The target is an AsnC family transcriptional regulator from Peribacillus.

Target sequence: MKSSEKELFDDIDYRILECIQSVNNISNTQIAEIVNLSAPAVHTRLKKIASQGIIDKQVAILNQQRLGFDLLCYVYMSTDIHREEELRILEDQLINIDEILECHSLTGEFDYLMKIVVRDRRELAQFIRKLNKMKVTRIQTNLSLREVKSTTALPIKGEF

Starting minibinder sequence: MYSLTLSTEQRDGKYVARLEYRIDGKRRYIEISFDGDDFDDLADLAEDIFREFREADRRRRRRR

Predicted starting complex, target first:
């Protein structure tokens, strides 16, 4: 999609996007009340938005601590793998590790940054052992002391 | 500031594990061989220090 497609969305479209990224399980009727449209009009706009691939996914976000995942860790990893084929194998292995919530290839000192969740120190140790079997040269783990901010909301209020 | 890092690094074909932390401005560290039961003890110590930092952080916030 081209960048000029911003002109295809009006202020009401952006207000609808803000509602759906900010309000848990919001209905078309509730959106309609907020943006001063009928529910059928909201439905039509939502179909347009969805057809353009603007909404990546709609999932519930679960409470990590209440489900017993006591440790949130940020893991930096380096490897001496240079061959693209071997690197792809490494990344496929990472994709299949359920404790990893995010994995980013970095442009800095470390090659990857991972956000992981585990229940306790035993699971953390098991995870680190699993990574070290993958031809990694260095792993650095920091534990999240306190979550100061966590949001999936994009800053689109300036568009309307 | 609370500093606590658990790391592993490959040296001469073997892995070394390191726990580094800072208490009262003093940096301390423990290095061990990654292979064996000593890493579990290092992970235990890391969690103990983390829990102390978390409680201290909670107390500081209560005063504010």
């Amino acid at each position: 999609m081209k960048s000029s497609e911003k002109e295809l969305f009006d202020d009401i479209d952006y207000r609808i996007l803000e509602c759906i990224q900010s309000v848990n399980n919001i209905s078309n009727t509730q959106i309609a009340e907020i943006v001063n449209l009928s529910a059928p009009a909201v439905h039509t706009r939502l179909k347009k938005i969805a057809s353009q691939g603007i909404i990546d996914k709609q999932v519930a976000i679960l409470n990590q601590q209440r489900l017993g995942f006591d440790l949130l860790c940020y893991v930096y990893m380096s490897t001496d793998i240079h061959r693209e084929e071997e690197l792809r194998i490494l990344e496929d292995q990472l994709i299949n590790i359920d404790e990893i919530l995010e994995c980013h290839s970095l442009t800095g000192e470390f090659d990857y940054l991972m956000k992981i969740v585990v229940r306790d120190r035993r699971e953390l140790a098991q995870f680190i052992r699993k990574l070290n079997k993958m031809k990694v040269t260095r792993i650095q783990t920091n534990l999240s002391l306190r979550e100061v901010k966590s949001t999936t909301a994009l800053p689109i209020k300036g568009e309307f | 500031m609370y500093s606590l890092t658990l790391s592993t690094e490959q040296r001469d074909g073997k892995y070394v594990a390191r726990l580094e932390y800072r208490i009262d401005g003093k940096r301390r560290y423990i290095e061990i061989s990654f292979d064996g039961d000593d890493f579990d003890d290092l992970a235990d110590l890391a969690e103990d220090i983390f829990r102390e930092f978390r409680e201290a952080d909670r107390r500081r916030r209560r005063r504010r």

All structures and binding effects described here come from a computer model, not from experiment.

The first mutant carries p.Ala43Val, in the binder's helix, where alanine only grazes target Arg121 and Ala125. The predicted effect is positive, and this becomes the current lead. Valine rests against both residues and also reaches target Leu124, although binder Phe34 loses touch with target Ile128. The branched side chain probably fills a hydrophobic space that a methyl group leaves open.

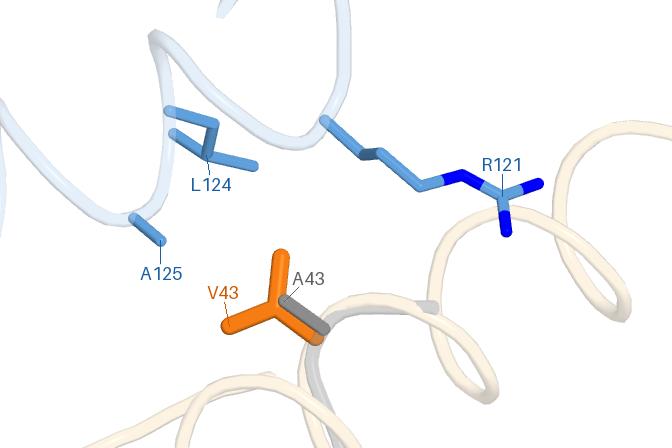
The p.Ala43Val site with target Arg121, Leu124 and Ala125; in close-ups the old side chain is gray, the new one orange and the target's residues blue. Only one of the repeated predictions is pictured each time, with dashes for its possible hydrogen bonds; the text goes by what most predictions agree on, which may be fewer bonds.

The change p.Phe50Glu replaces a helix residue that lies against target Leu71, Leu143, Ser144 and Leu145. This mutant scores far below the current lead, and the model cannot place it reliably. A carboxylate is likely a poor substitute for an aromatic ring among these leucines, since burying it would cost hydration.

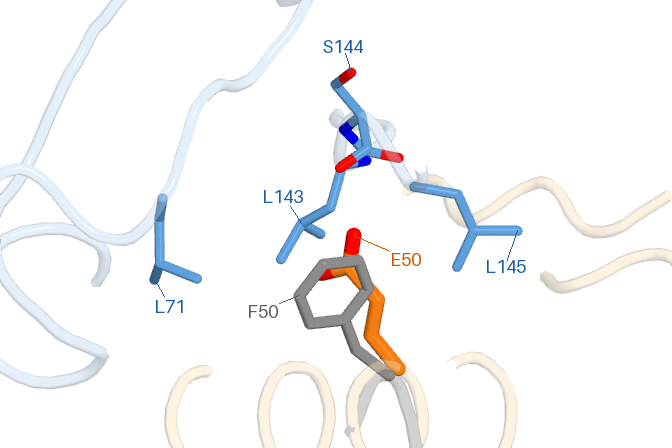
The p.Phe50Glu mutant overlaid on the lead's pose, with target Leu71, Leu143, Ser144 and Leu145.

Next, p.Thr5Asn and p.Thr8Tyr alter the binder's first strand. Thr5 touches target Gln140 and hydrogen-bonds to Asn142, while Thr8 hydrogen-bonds to target Asn132 and pairs backbones with Ile139. The combination is predicted to be strongly deleterious, and no dependable binding mode emerges. Threonine favors strands, so losing both may weaken the pairing with the target, but the blame cannot be divided.

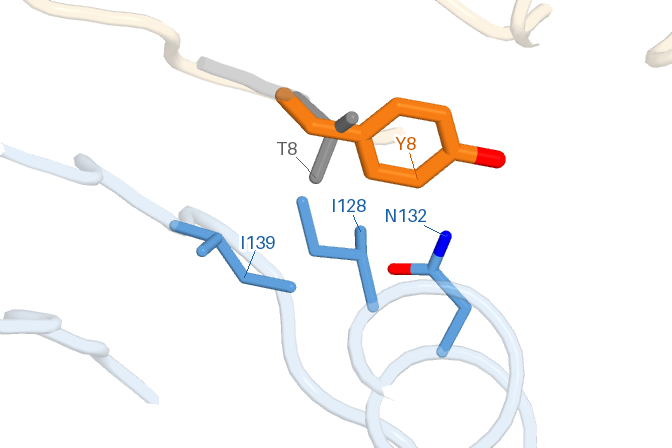
The p.Thr8Tyr site with target Ile128, Asn132 and Ile139.

In the helix, p.Asp44Ala removes an aspartate that lies against target Arg121 and forms a salt bridge with it. Predicted affinity is higher, so the current lead now carries Val43 and Ala44. Alanine keeps the contact without the charge pair. The contacts do not explain the gain; perhaps alanine steadies the helix and eases repulsion among the binder's acidic residues.

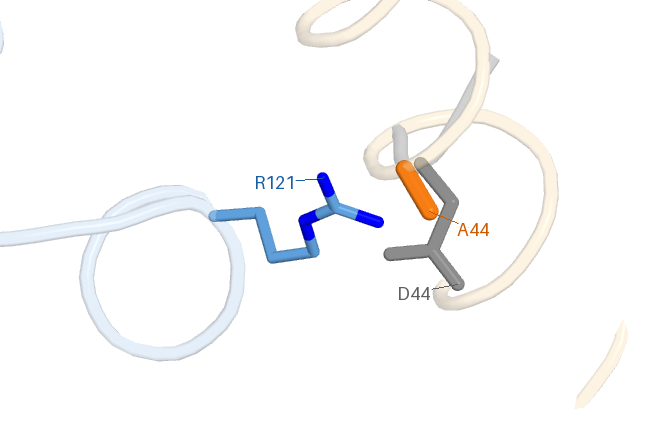
The p.Asp44Ala site with target Arg121.

With p.Ala46Phe, a ring enters a helix position that has no consistent contact with the target. The change is predicted to be neutral and is not kept. Phe46 reaches target Leu124, Thr141 and Leu143, while binder Leu6 loses target Ile128. The new packing may simply be offset by the loss.

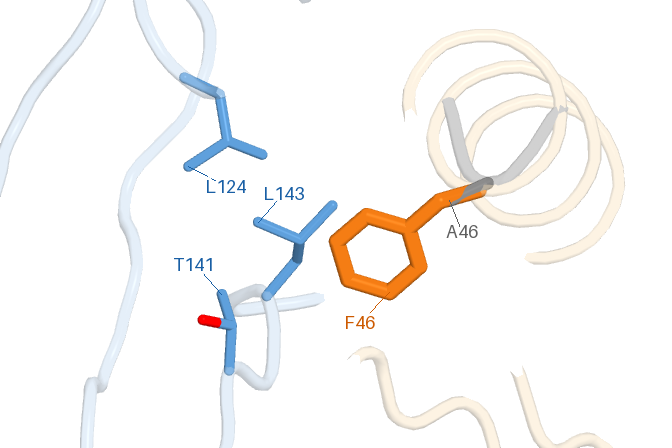
The p.Ala46Phe site with target Leu124, Thr141 and Leu143.

The following mutant combines p.Tyr2Asp and p.Arg51Pro. Tyr2, in the binder's N-terminal loop, leans on target Leu145, and Arg51, in the helix, by now only brushes target Asp70. The pair is far inferior by the score, and its placement is uncertain. Proline could break the helix right beside binder Phe50, and aspartate is a poor partner for leucine; either or both may be responsible.

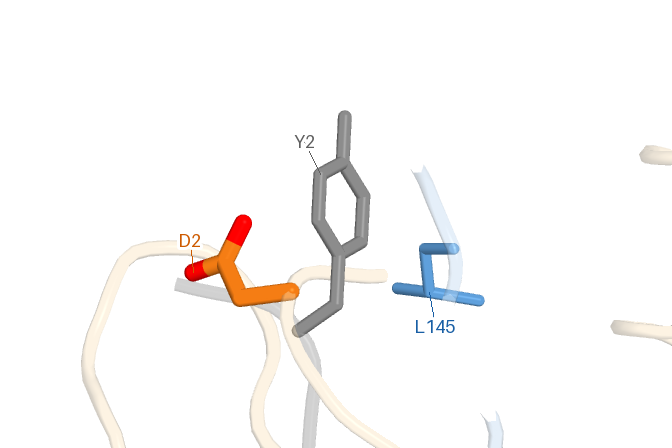
The p.Tyr2Asp site with target Leu145.

The single change p.Arg51Tyr replaces the same arginine, with its marginal contact to target Asp70. This mutant scores level with the current lead, which stands. Tyrosine just skims target Asp70 and Leu71, and binder Glu47 no longer sits near the like-charged Asp70. Position 51 apparently does not need a positive charge.

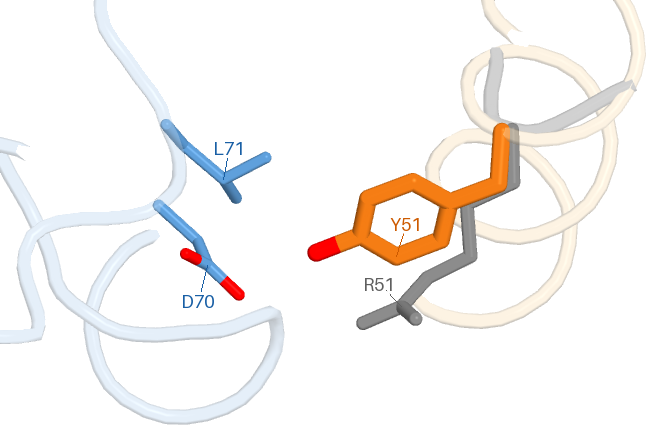
The p.Arg51Tyr site with target Asp70 and Leu71.

Two changes, p.Val16Tyr in the second strand and p.Leu45Gln in the helix, involve residues with no regular target contact. Predicted affinity is essentially unchanged, and neither is retained. The new side chains also stay clear of the target, which probably accounts for the indifference.

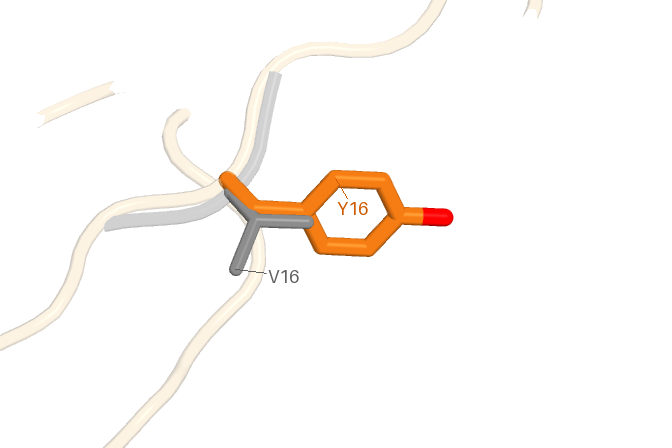
The p.Val16Tyr site, with no target residue close enough to be drawn.

In the first strand, p.Ser7Val replaces a serine that touches target Gln140. The predicted effect is negligible, so serine stays. Valine makes the same contact. Elsewhere, binder Glu9 gains a salt bridge with target Arg138, binder Arg18 comes close to that same positive charge, and binder Tyr15 slips off target Asn132. These shifts may cancel out.

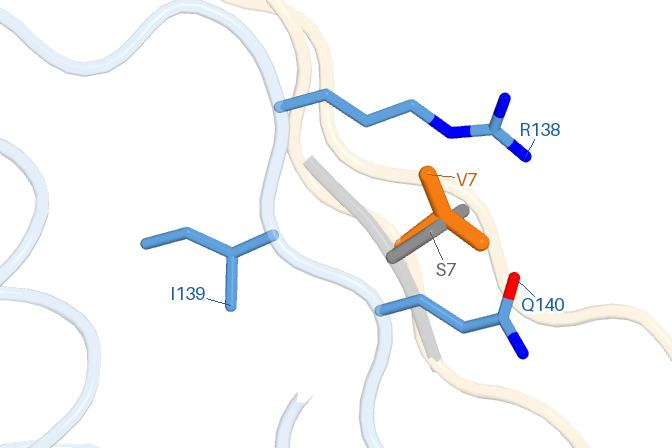
The p.Ser7Val site with target Arg138, Ile139 and Gln140.

The change p.Tyr15Phe takes the hydroxyl from a second-strand residue that rests on target Asn132 and hydrogen-bonds to the backbone of Val136. It is predicted to be neutral and is not carried forward. Phenylalanine touches both residues without the hydrogen bond, suggesting that the bond is dispensable.

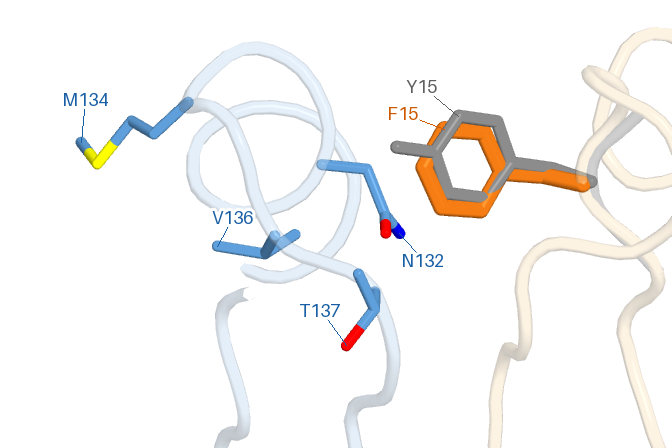
The p.Tyr15Phe site with target Asn132, Met134, Val136 and Thr137.

Further along the helix, p.Arg54Lys replaces an arginine that forms a salt bridge with target Asp70 and lies against Leu145. The mutant is neither superior nor inferior by the score, and arginine remains. Lysine keeps the Leu145 contact but loses the bridge, while the unfavorable approach of binder Glu47 to target Asp70 also disappears. The two electrostatic effects may balance, or both may be weak.

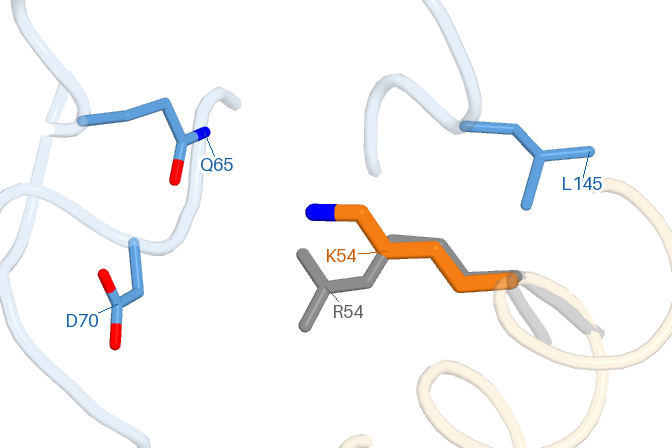
The p.Arg54Lys site with target Gln65, Asp70 and Leu145.

Another mutant pairs p.Thr8Tyr with p.Arg54His. Thr8 bonds to target Asn132 and Ile139, and Arg54 contacts target Asp70 and Leu145. Predicted affinity is much lower, with no trustworthy model of the complex. Both mutants containing Tyr8 fare this way, which suggests that its ring is too bulky beside the paired strands. It is never tested alone, however, and His54 may contribute.

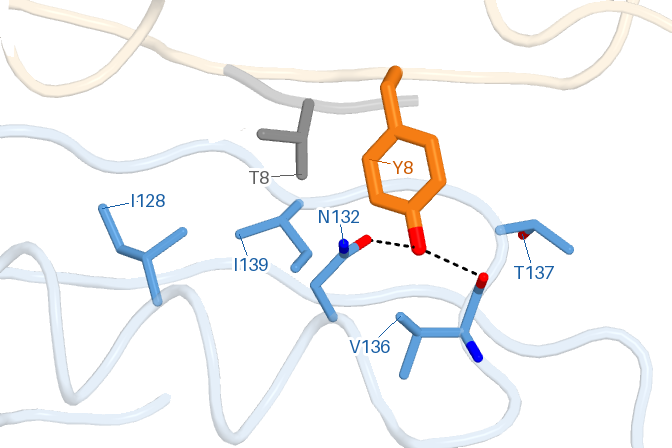
The p.Thr8Tyr site with target Ile128, Asn132, Val136, Thr137 and Ile139.

The changes p.Phe39Met and p.Arg61Trp lie at opposite ends of the helix. Phe39 covers target Ala125, Ile128 and Arg129, and Arg61 touches target Arg146 despite their like charges. The predicted effect is strongly negative. Methionine retains only Ile128, while tryptophan keeps the Arg146 contact without the repulsion. Thinner packing at position 39 is a plausible cause, though the two changes are not separated.

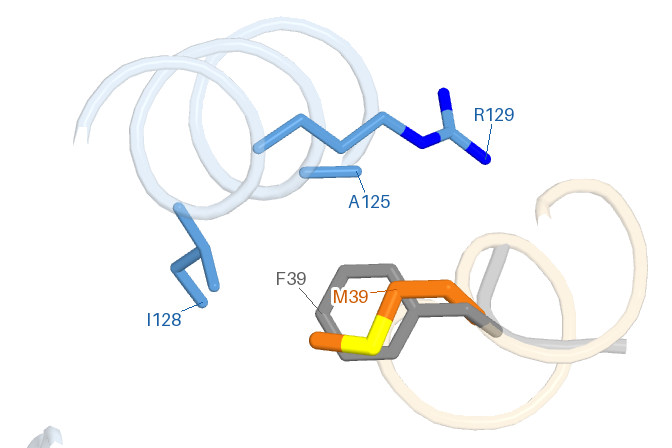
The p.Phe39Met site with target Ala125, Ile128 and Arg129.

Next come p.Tyr15Ile and p.Ala46Phe together. Tyr15 contacts target Asn132 and the backbone of Val136, whereas Ala46 has no steady partner on the target. This mutant scores above the current lead and replaces it, adding Ile15 and Phe46 to Val43 and Ala44. Isoleucine touches only target Asn132. Phe46 again meets target Leu124, Thr141 and Leu143, and binder Leu6 again leaves target Ile128. Since Phe46 alone is neutral, the gain seems to require Ile15, whether by itself or in combination. Isoleucine's preference for strands may help, but the contacts offer no clear explanation.

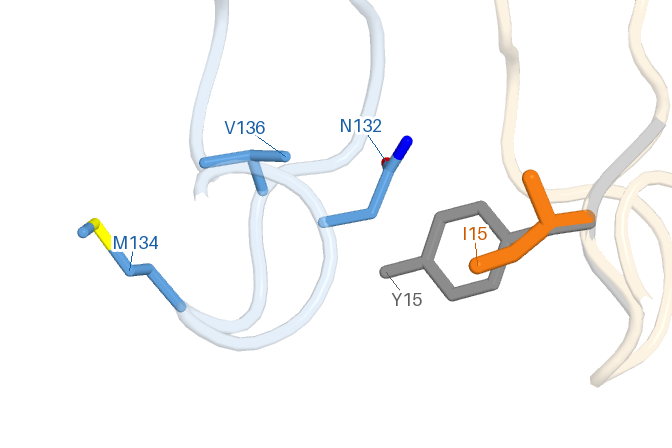
The p.Tyr15Ile site with target Asn132, Met134 and Val136.

On this new background, p.Arg54Lys again replaces the arginine that bridges to target Asp70 and rests on Leu145. Predicted affinity hardly moves, and the change is left out. As before, lysine holds on to Leu145, the bridge is lost, and binder Glu47 is no longer near target Asp70. The repeat supports the idea that this salt bridge is not essential.

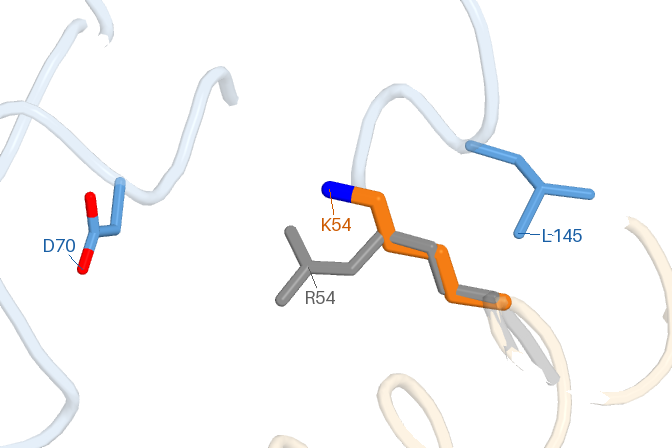
The p.Arg54Lys site with target Asp70 and Leu145.

The pair p.Phe34His and p.Phe39Tyr makes two rings more polar. Phe34, in a loop, lies on target Arg129 and Asn132, and Phe39 on target Ala125, Ile128 and Arg129. The mutant is inferior by the score. Histidine keeps its contacts and adds a hydrogen bond to Asn132, but tyrosine loses Ile128. The new bond probably fails to repay the loss of hydrophobic packing, although neither change can be singled out.

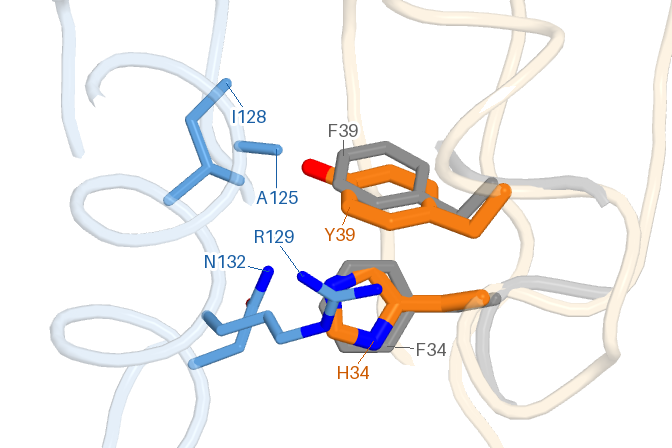
The p.Phe34His and p.Phe39Tyr sites with target Ala125, Ile128, Arg129 and Asn132.

In the strands, p.Gln10Arg accompanies p.Val16Tyr. Gln10 touches target Thr137 and pairs with its backbone, while Val16 makes no lasting target contact. Together they are predicted to be neutral, and the current lead is unchanged. Arginine preserves the Thr137 contacts and adds hydrogen bonds to the backbone of target Asn132 and Val136; Tyr16 remains out of contact. The added bonds may only replace ones made with water.

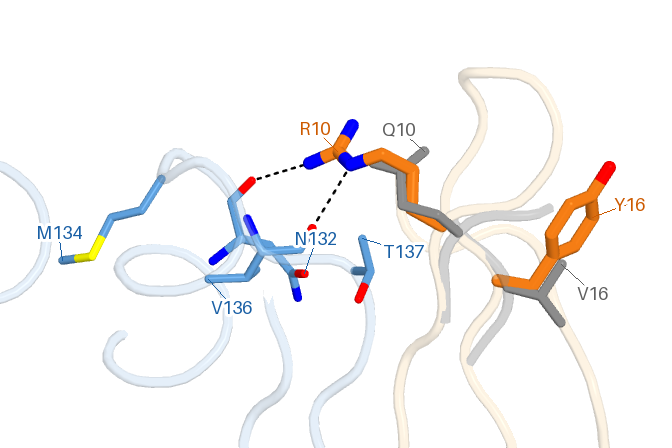
The p.Gln10Arg and p.Val16Tyr mutant with target Asn132, Met134, Val136 and Thr137.

The change p.Leu6Ala shortens a first-strand residue whose only remaining target contact is backbone pairing with Thr141. It is predicted to be strongly deleterious, and the model finds no convincing way to dock the mutant. Alanine could make the same backbone bond, so target contacts do not explain this. Leucine probably supports the binder's own core and holds the strand in place.

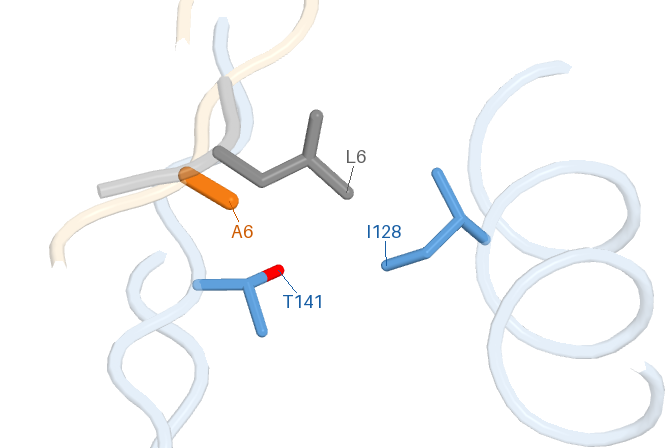
The p.Leu6Ala site with target Ile128 and Thr141.

The best design overall carries p.Tyr15Ile, p.Ala43Val, p.Asp44Ala and p.Ala46Phe. It scores far above the starting design, and its interface is modelled with confidence.

Final sequence: MYSLTLSTEQRDGKIVARLEYRIDGKRRYIEISFDGDDFDDLVALFEDIFREFREADRRRRRRR

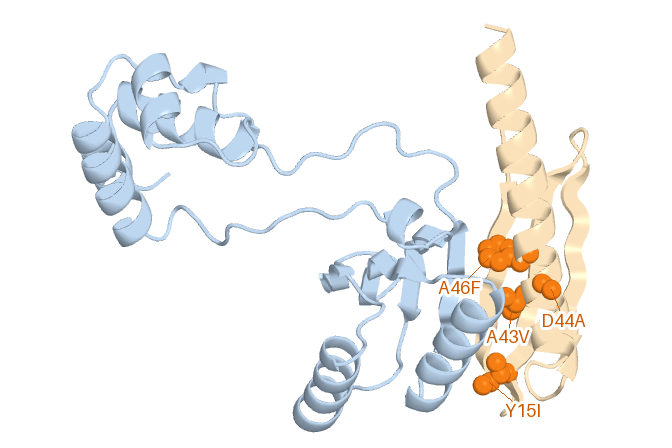
The final complex, with the target in pale blue, the binder in pale orange and the side chains that differ from the start as orange spheres.

The predictions favor a binder that pairs a strand with target Thr137 to Asn142 and lays nonpolar side chains over the neighboring surface. On that strand, they support keeping Leu6 and, less certainly, the threonines at binder positions 5 and 8. Against the target helix spanning Arg121 to Asn132, they favor a small branched hydrophobe at binder position 43, alanine over aspartate at 44, and probably phenylalanine at 34 and 39. Binder Phe50 appears to anchor the patch formed by target Leu71, Leu143 and Leu145. Ile15 and Phe46 are favored as a pair.

Individual polar contacts seem to matter less: salt bridges from binder positions 44 and 54 and the Tyr15 hydrogen bond can each go without a predicted penalty, and binder positions 7, 10, 16, 45 and 51 each tolerate a substitution. The predictions argue most clearly against an acid at binder position 50 and against trimming Leu6 to alanine. On evidence from double mutants only, they also discourage a bulky ring at 8, an acid at 2, proline within the helix, and more polar or more flexible replacements for the rings at 34 and 39.